Student: The target is pyridoxamine 5'-phosphate oxidase from Geodermatophilaceae.

Target sequence: MPTTDPDRRHEALVREDCLRLLATTAIGRLAYTQAALPVVRPVSFSLDGDEVLIPATPGSPLLGAVRGSVVAFEADAYDAIARTGWTVTVIGPSRVLGGLPRPDLCLIAVHQGLVRGWRTCAPPLG

Starting binder: MSEQERAFELRDLVEKSIRGVKVDEEWLARNGVRLLEAFYFPEENRYLVIVEFEGELYVFNVIRRN

Predicted complex (target, then binder):
């Protein structure tokens, strides 16, 4: 059920709508902790079941940082002319998938545990 | 061109590479796209395709077209 926040600029999205919006984009951001510092990296992603899938090379330092950790994944779209858009954040445990037939490819899977999103609503016509 | 717009163009190329139940790897290579994996999910008529393009990795969900 959509809600209007007090300043009428943001509307919280239910989980189904969040996932539907994520499916309309191809690039997001993965946020994680590396050496006690927050890191944010742009990534290609796709949804598969209850996971966000992200490709990575086997030598990437990202792999060590996300293996067995809770991470955040975010995607958004914003129309600067209309000043409307949405953002969706997924927070969940991450793992590196094994058993791929290629030595030059790893897949990161982030479980869709907490899924939160907001839509920026246009002001009423005045 | 934004990252999203470039990714969408690449996704369109990958979608066009699907011939029946196979991804046309040679056609992708002629367009500078290296196929790494393709998984087919028949219940959703969907491919999960992983490619390398210009040094970056991409993963796409694409629907098989007839």
């Amino acid at each position: 059920m959509p809600t209007t926040d007090p300043d009428r600029r943001h509307e919280a999205l239910v989980r189904e709508d969040c996932l539907r919006l994520l499916a309309t984009t191809a690039i997001g951001r993965l946020a994680y902790t590396q050496a006690a510092l927050p890191v944010v990296r742009p990534v290609s992603f796709s949804l598969d079941g209850d996971e966000v899938l992200i490709p990575a090379t086997p030598g990437s330092p990202l792999l060590g940082a996300v293996r067995g950790s809770v991470v955040a994944f975010e995607a958004d779209a914003y129309d600067a002319i209309a000043r409307t858009g949405w953002t969706v954040t997924v927070i969940g445990p991450s793992r590196v998938l094994g058993g791929l037939p290629r030595p030059d490819l790893c897949l990161i899977a982030v479980h869709q545990g907490l899924v939160r999103g907001w839509r920026t609503c246009a002001p009423p016509l005045g | 061109m934004s990252e999203q717009e470039r990714a969408f163009e690449l996704r369109d190329l990958v979608e066009k590479s699907i011939r029946g139940v196979k991804v046309d790897e040679e056609w992708l290579a002629r367009n500078g796209v290296r196929l790494l994996e393709a998984f087919y999910f028949p219940e959703e008529n969907r491919y999960l395709v992983i490619v390398e393009f210009e040094g970056e990795l991409y993963v796409f969900n694409v629907i098989r077209r007839n």

All structures and outcomes here are model predictions, untested by experiment.

What does V59I do to the binder?

Tutor: The calculation favors it, and it becomes the template. Position 59 lies on the binder's third strand, with backbone hydrogen bonds to target S44 and S46. Valine already contacts target F45, S46 and P55. Isoleucine keeps these and adds side-chain contact with S44 and L53, though binder E3 loosens from target I27. The extra carbon probably fills the hydrophobic space better while preserving a branched shape suited to strands.

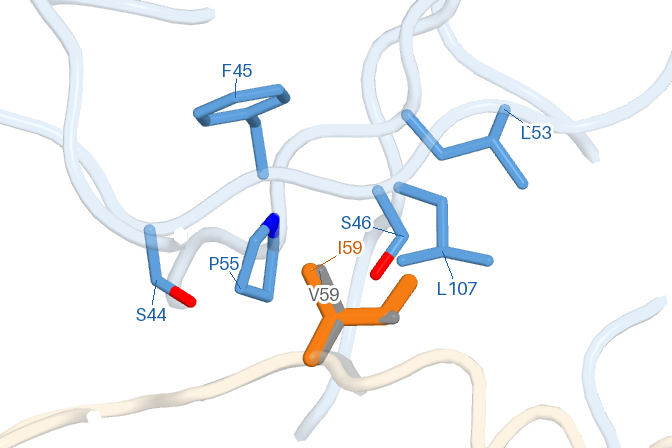
V59I is shown near target F45, L53 and P55, with the old side chain gray, the new one orange and target residues blue. Each close-up shows one of several predicted models, with close polar atoms joined by dashes; only those that persist from model to model count as bonds in the text.

Student: What about I50V?

Tutor: The calculation is indifferent, so the template stays. On the binder's second strand, I50 reaches target L105 and L107, whereas the shorter valine reaches only L105. The L107 contact appears dispensable.

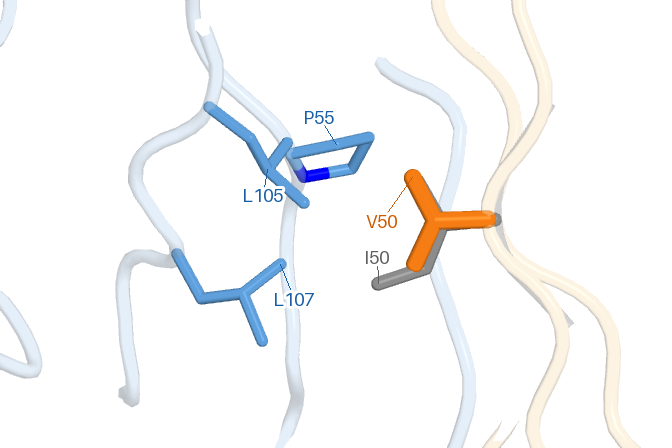
I50V is shown with target P55, L105 and L107.

Student: And F8Y+L36Q+F39L+L48V?

Tutor: This variant is strongly disfavored. In the binder's first helix, Y8 gains hydrogen bonds to target T24 and T25. On the first strand, however, Q36 makes a backbone hydrogen bond to target R102 but gives up leucine's packing against R102 and L105. Binder E37 loses those same partners, and binder R34 loses its salt bridge to target D104. Positions 39 and 48 had little contact to lose. Weaker packing along that target loop may explain the result, but no mutation is isolated.

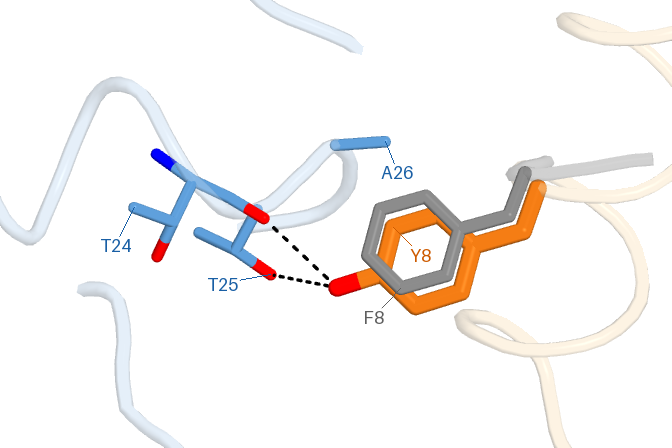
F8Y is shown with target T24, T25 and A26.

Student: How does Y58F fare?

Tutor: It comes out about level and is not kept. Either ring on the binder's third strand rests against target S44, suggesting that the tyrosine hydroxyl contributes little.

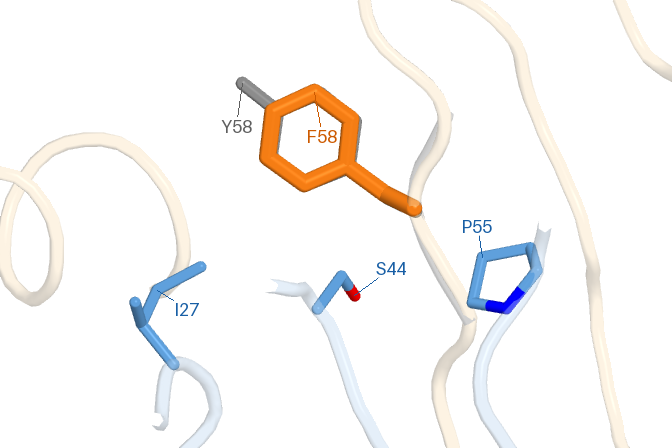
Y58F is shown with target I27, S44 and P55.

Student: What happens with A7F?

Tutor: The calculation disfavors it heavily. Alanine and phenylalanine both contact target I27 from the binder's first helix. With the ring present, though, binder Q4 loses its contact with I27 and its hydrogen bonds to the backbone of target A26 and I27. The bulk probably holds the helix too far away for Q4 to reach.

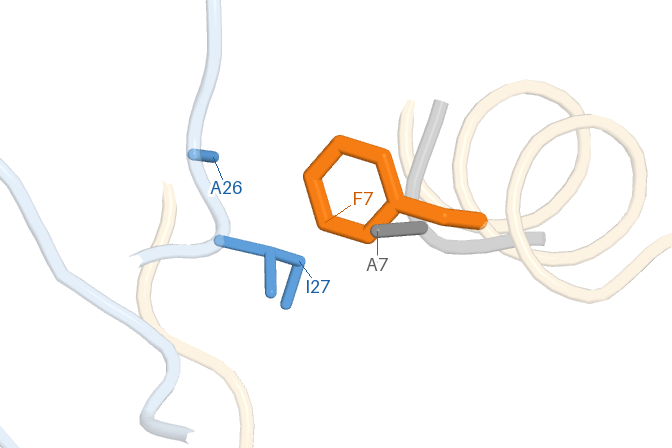
A7F is shown with target A26 and I27.

Student: What of R34Q+F41Y+Y58W+F60I?

Tutor: It is strongly disfavored, and the model cannot place the binder reliably. Glutamine removes the charge behind binder R34's salt bridge to target D104, while tryptophan enlarges the ring beside target S44. In the template, binder F41 only grazes target D48, and F60 makes a backbone hydrogen bond to target S46. Without a dependable structure, the cause stays open.

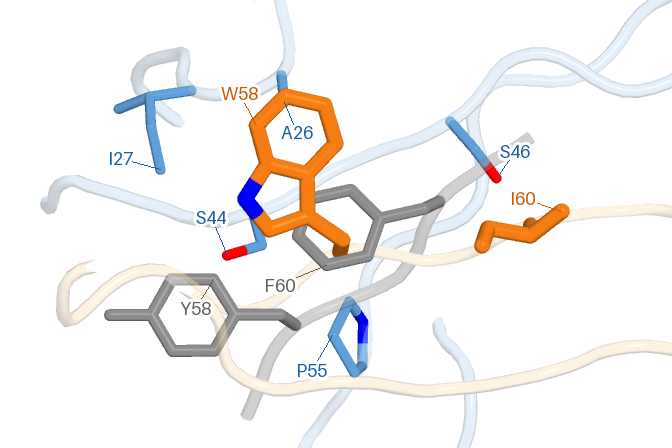
Y58W and F60I are shown with target A26, I27, S44 and S46.

Student: And R11N+R34V+R46L+I59V?

Tutor: The calculation weighs heavily against it, leaving the binding arrangement uncertain. Binder R11 has no lasting target contact, but R34 and R46 form salt bridges with target D104 and D48, which valine and leucine cannot do. I59V also undoes the earlier gain. These losses plausibly add up.

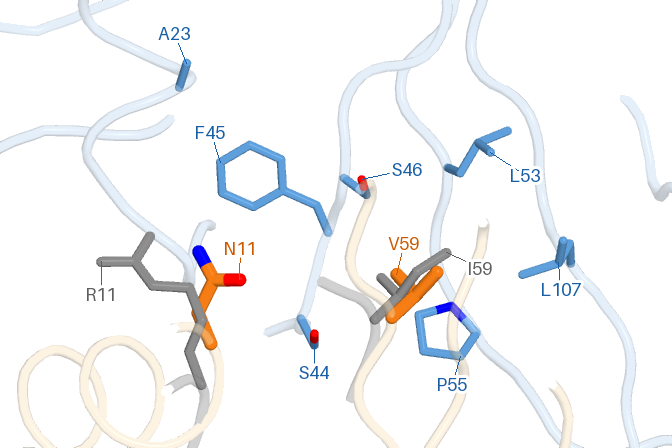
I59V and R11N are shown with target A23, F45, L53 and P55.

Student: How about E3L+E26D+L57F+I59V?

Tutor: That is disfavored by a wide margin. Binder L3 makes firmer contact with target I27, and position 26 stays away from the interface. On the third strand, F57 keeps leucine's contacts with target P55, A56 and T57 and adds L105. V59 gives up its packing against target S44 and L53. That may contribute, but the contacts do not explain so large a drop.

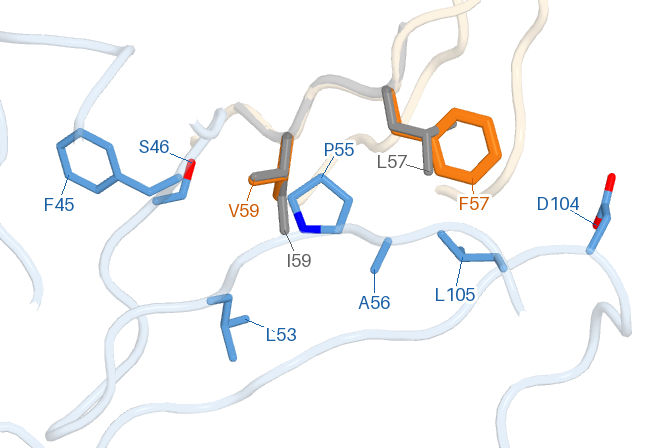
I59V and L57F are shown with target L53, P55, A56 and L105.

Student: What does L57M do?

Tutor: The calculation has no real preference, and leucine stays. Methionine retains target P55 and A56 and trades T57 for L105. A flexible hydrophobic chain seems to serve about equally well here.

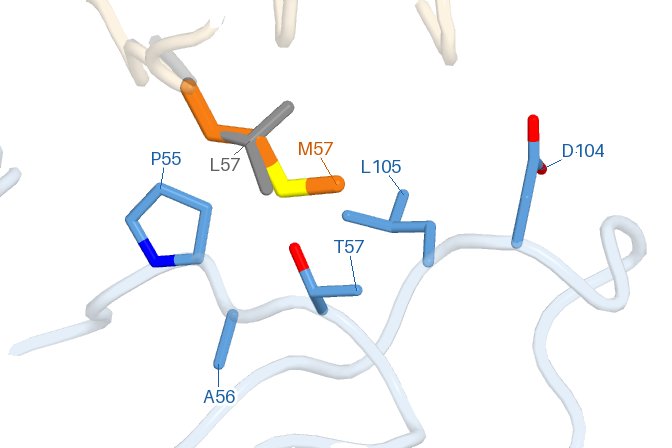
L57M is shown with target P55, A56, T57 and L105.

Student: And F41N+R46Y+L57H+I59H?

Tutor: This one is sharply disfavored, with no trustworthy placement on the target. Binder position 46 loses the charge that pairs with target D48, near which F41 also sits. Histidines replace both aliphatic side chains around target P55. Polar rings probably suit that hydrophobic patch poorly, though their effect is not separated from the rest.

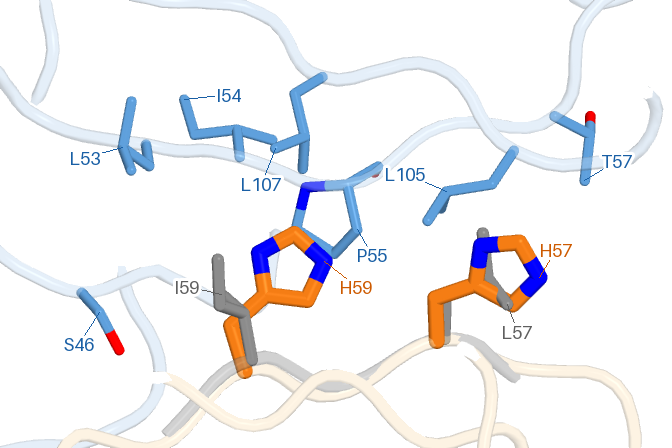
I59H and L57H, overlaid on the earlier design's pose, are shown with target L53, P55 and T57.

Student: What comes of L36Y+L57W+I59V+F60N?

Tutor: The calculation strongly disfavors it and settles on no reliable complex. Large aromatics replace binder L36, against target R102 and L105, and binder L57, against target P55. Meanwhile position 59 shrinks and position 60 turns polar. Crowding or a disturbed third strand could be responsible, but both are guesses.

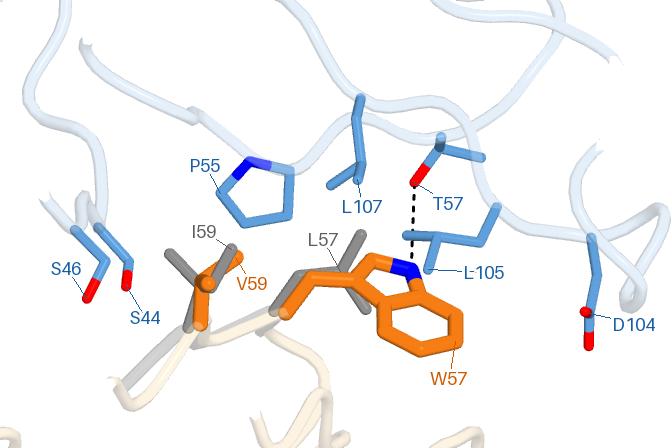
I59V and L57W are shown with target S44, P55, T57 and L105.

Student: What about L36P?

Tutor: It is heavily disfavored. Leucine lies against target R102 and L105, while proline only brushes R102. Binder E37 also loses L105, and binder L57 shifts from target T57 toward L105. A new contact between binder F39 and target P101 does not compensate. Proline lacks a backbone NH and restricts the chain, so it probably distorts the first strand as well as removing packing.

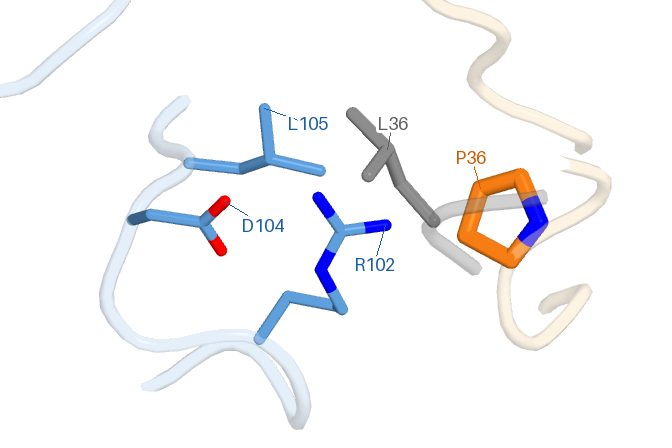
L36P is shown with target R102, D104 and L105.

Student: How does F39K+R46Y+L57H+I59Q turn out?

Tutor: The calculation goes strongly against it, and the binder's position is unresolved. Binder F39 has only marginal contact with target L100. The likelier costs are losing binder R46's salt bridge to target D48 and putting polar groups at 57 and 59, beside hydrophobic target P55 and L53.

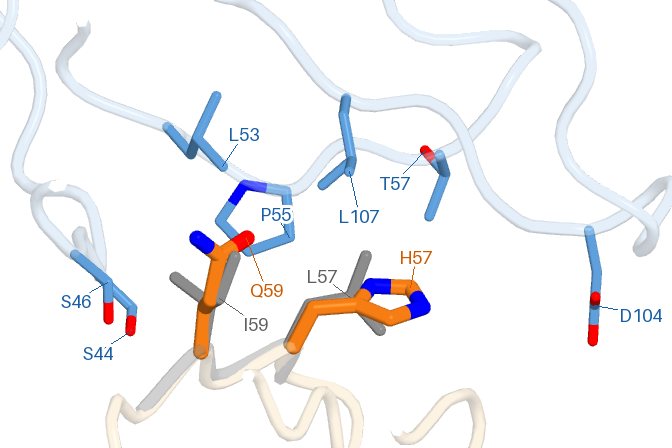
I59Q and L57H, overlaid on the earlier design's pose, are shown with target L53, P55 and T57.

Student: And E43A+V49A+L57I+I59V?

Tutor: It is disfavored by a large margin. Binder positions 43 and 49 make no lasting target contact before or after. I57 keeps target P55 and gains L105 but loses A56 and T57. V59 lets go of target L53, and binder L36 loses L105. Despite new contacts with target I27 and P101, thinner packing around the third strand may be costly. V49A could also weaken the binder's own fold.

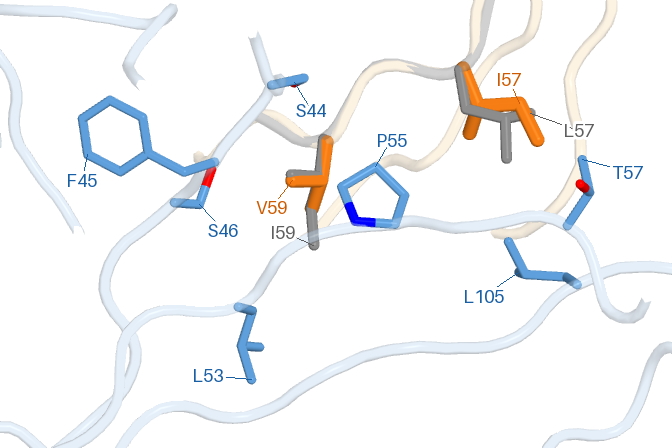
I59V and L57I are shown with target L53, P55, T57 and L105.

Student: What does F8L+F41K+Y47L+I50V do?

Tutor: The calculation favors it, making it the new template. Where binder F41 only grazed target D48, lysine forms a salt bridge alongside that of binder R46, although binder E44 now lies near the same negative charge. L8 keeps target T25 and A26 but loses T24, and binder E3 regains target I27. Position 47 makes no lasting target contact, and V50 again drops target L107. The new salt bridge is a plausible source of the gain, but only I50V has a variant to itself, and that was neutral.

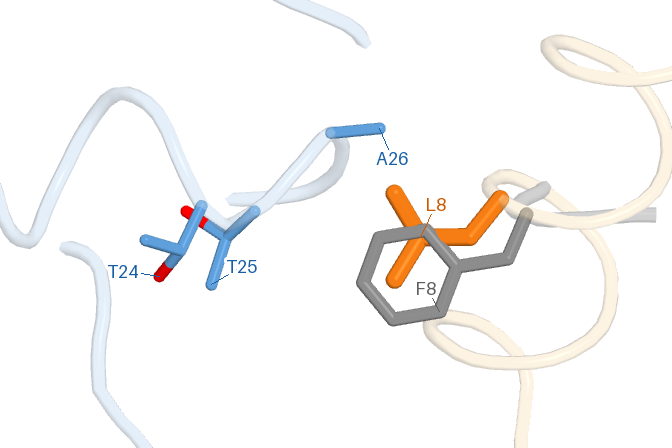
F8L is shown with target T24, T25 and A26.

Student: What about R34E+E37K+Y58L+F60Y?

Tutor: It is disfavored, so the template stands. Reversing the charge at binder position 34 swaps a salt bridge to target D104 for one to target R102, and the like-charge neighbor becomes D104. K37 keeps target P101 but loses R102 and L105, perhaps because lysine is repelled by the arginine. L58 still meets target S44, Y60 draws back from target A26, and binder L57 loses target T57. The lost packing may matter, but the mutations cannot be judged separately.

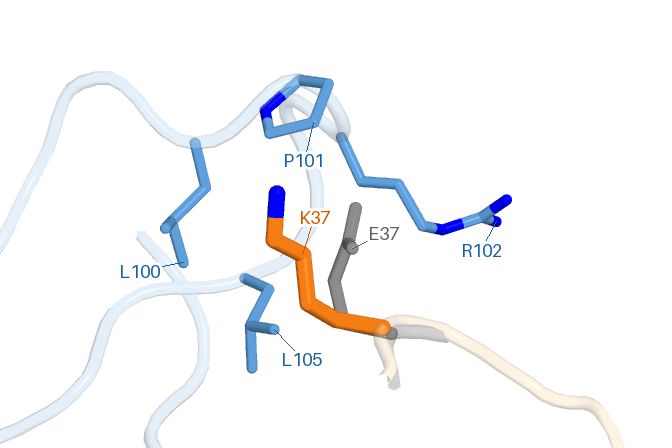
E37K is shown with target P101, R102 and L105.

Student: And L57M on this template?

Tutor: It is neither favored nor disfavored, and is not kept. As before, methionine holds target P55 and A56 while exchanging T57 for L105, an apparently even trade.

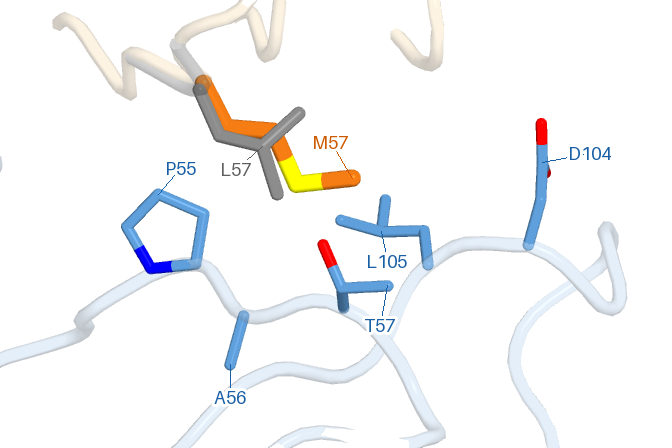
L57M is shown with target P55, A56, T57 and L105.

Student: Which design is best overall?

Tutor: The template carrying V59I and F8L+F41K+Y47L+I50V. The calculation strongly favors it over the start and predicts its interface confidently.

Final binder: MSEQERALELRDLVEKSIRGVKVDEEWLARNGVRLLEAFYKPEENRLLVVVEFEGELYIFNVIRRN

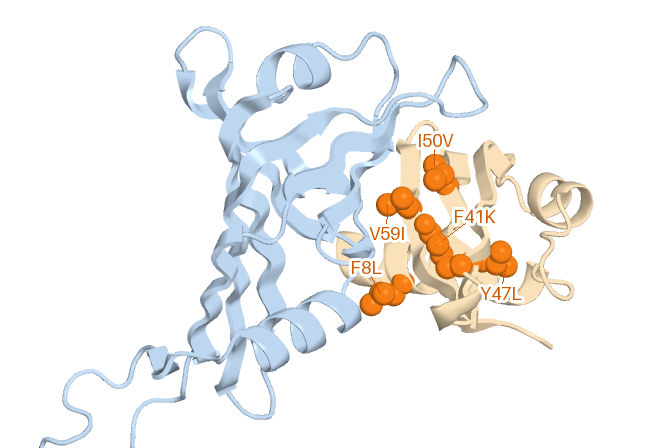
The final complex is shown with the target pale blue, the binder pale orange and side chains that differ from the start as orange spheres.

Student: What does this target want from a binder?

Tutor: The predictions favor a strand that pairs with target S44 to L47 through binder positions 59 and 61. Isoleucine is preferred to valine at 59, against target F45, L53 and P55. Leucine or methionine suits 57, tyrosine or phenylalanine suits 58, and isoleucine or valine suits 50.

On the helix, they favor small A7 beside target I27, leaving Q4 within reach of the target backbone. At the target's P101 to L105 loop, the best design keeps binder L36 and E37, with R34 facing D104. Positive side chains at 41 and 46 complement target D48, though the evidence for these charges comes from combined mutations.

The clearest things to avoid are a bulky ring at 7 and proline at 36. Less certainly, the predictions discourage polar residues at 57 and 59 and removing the arginines that form salt bridges.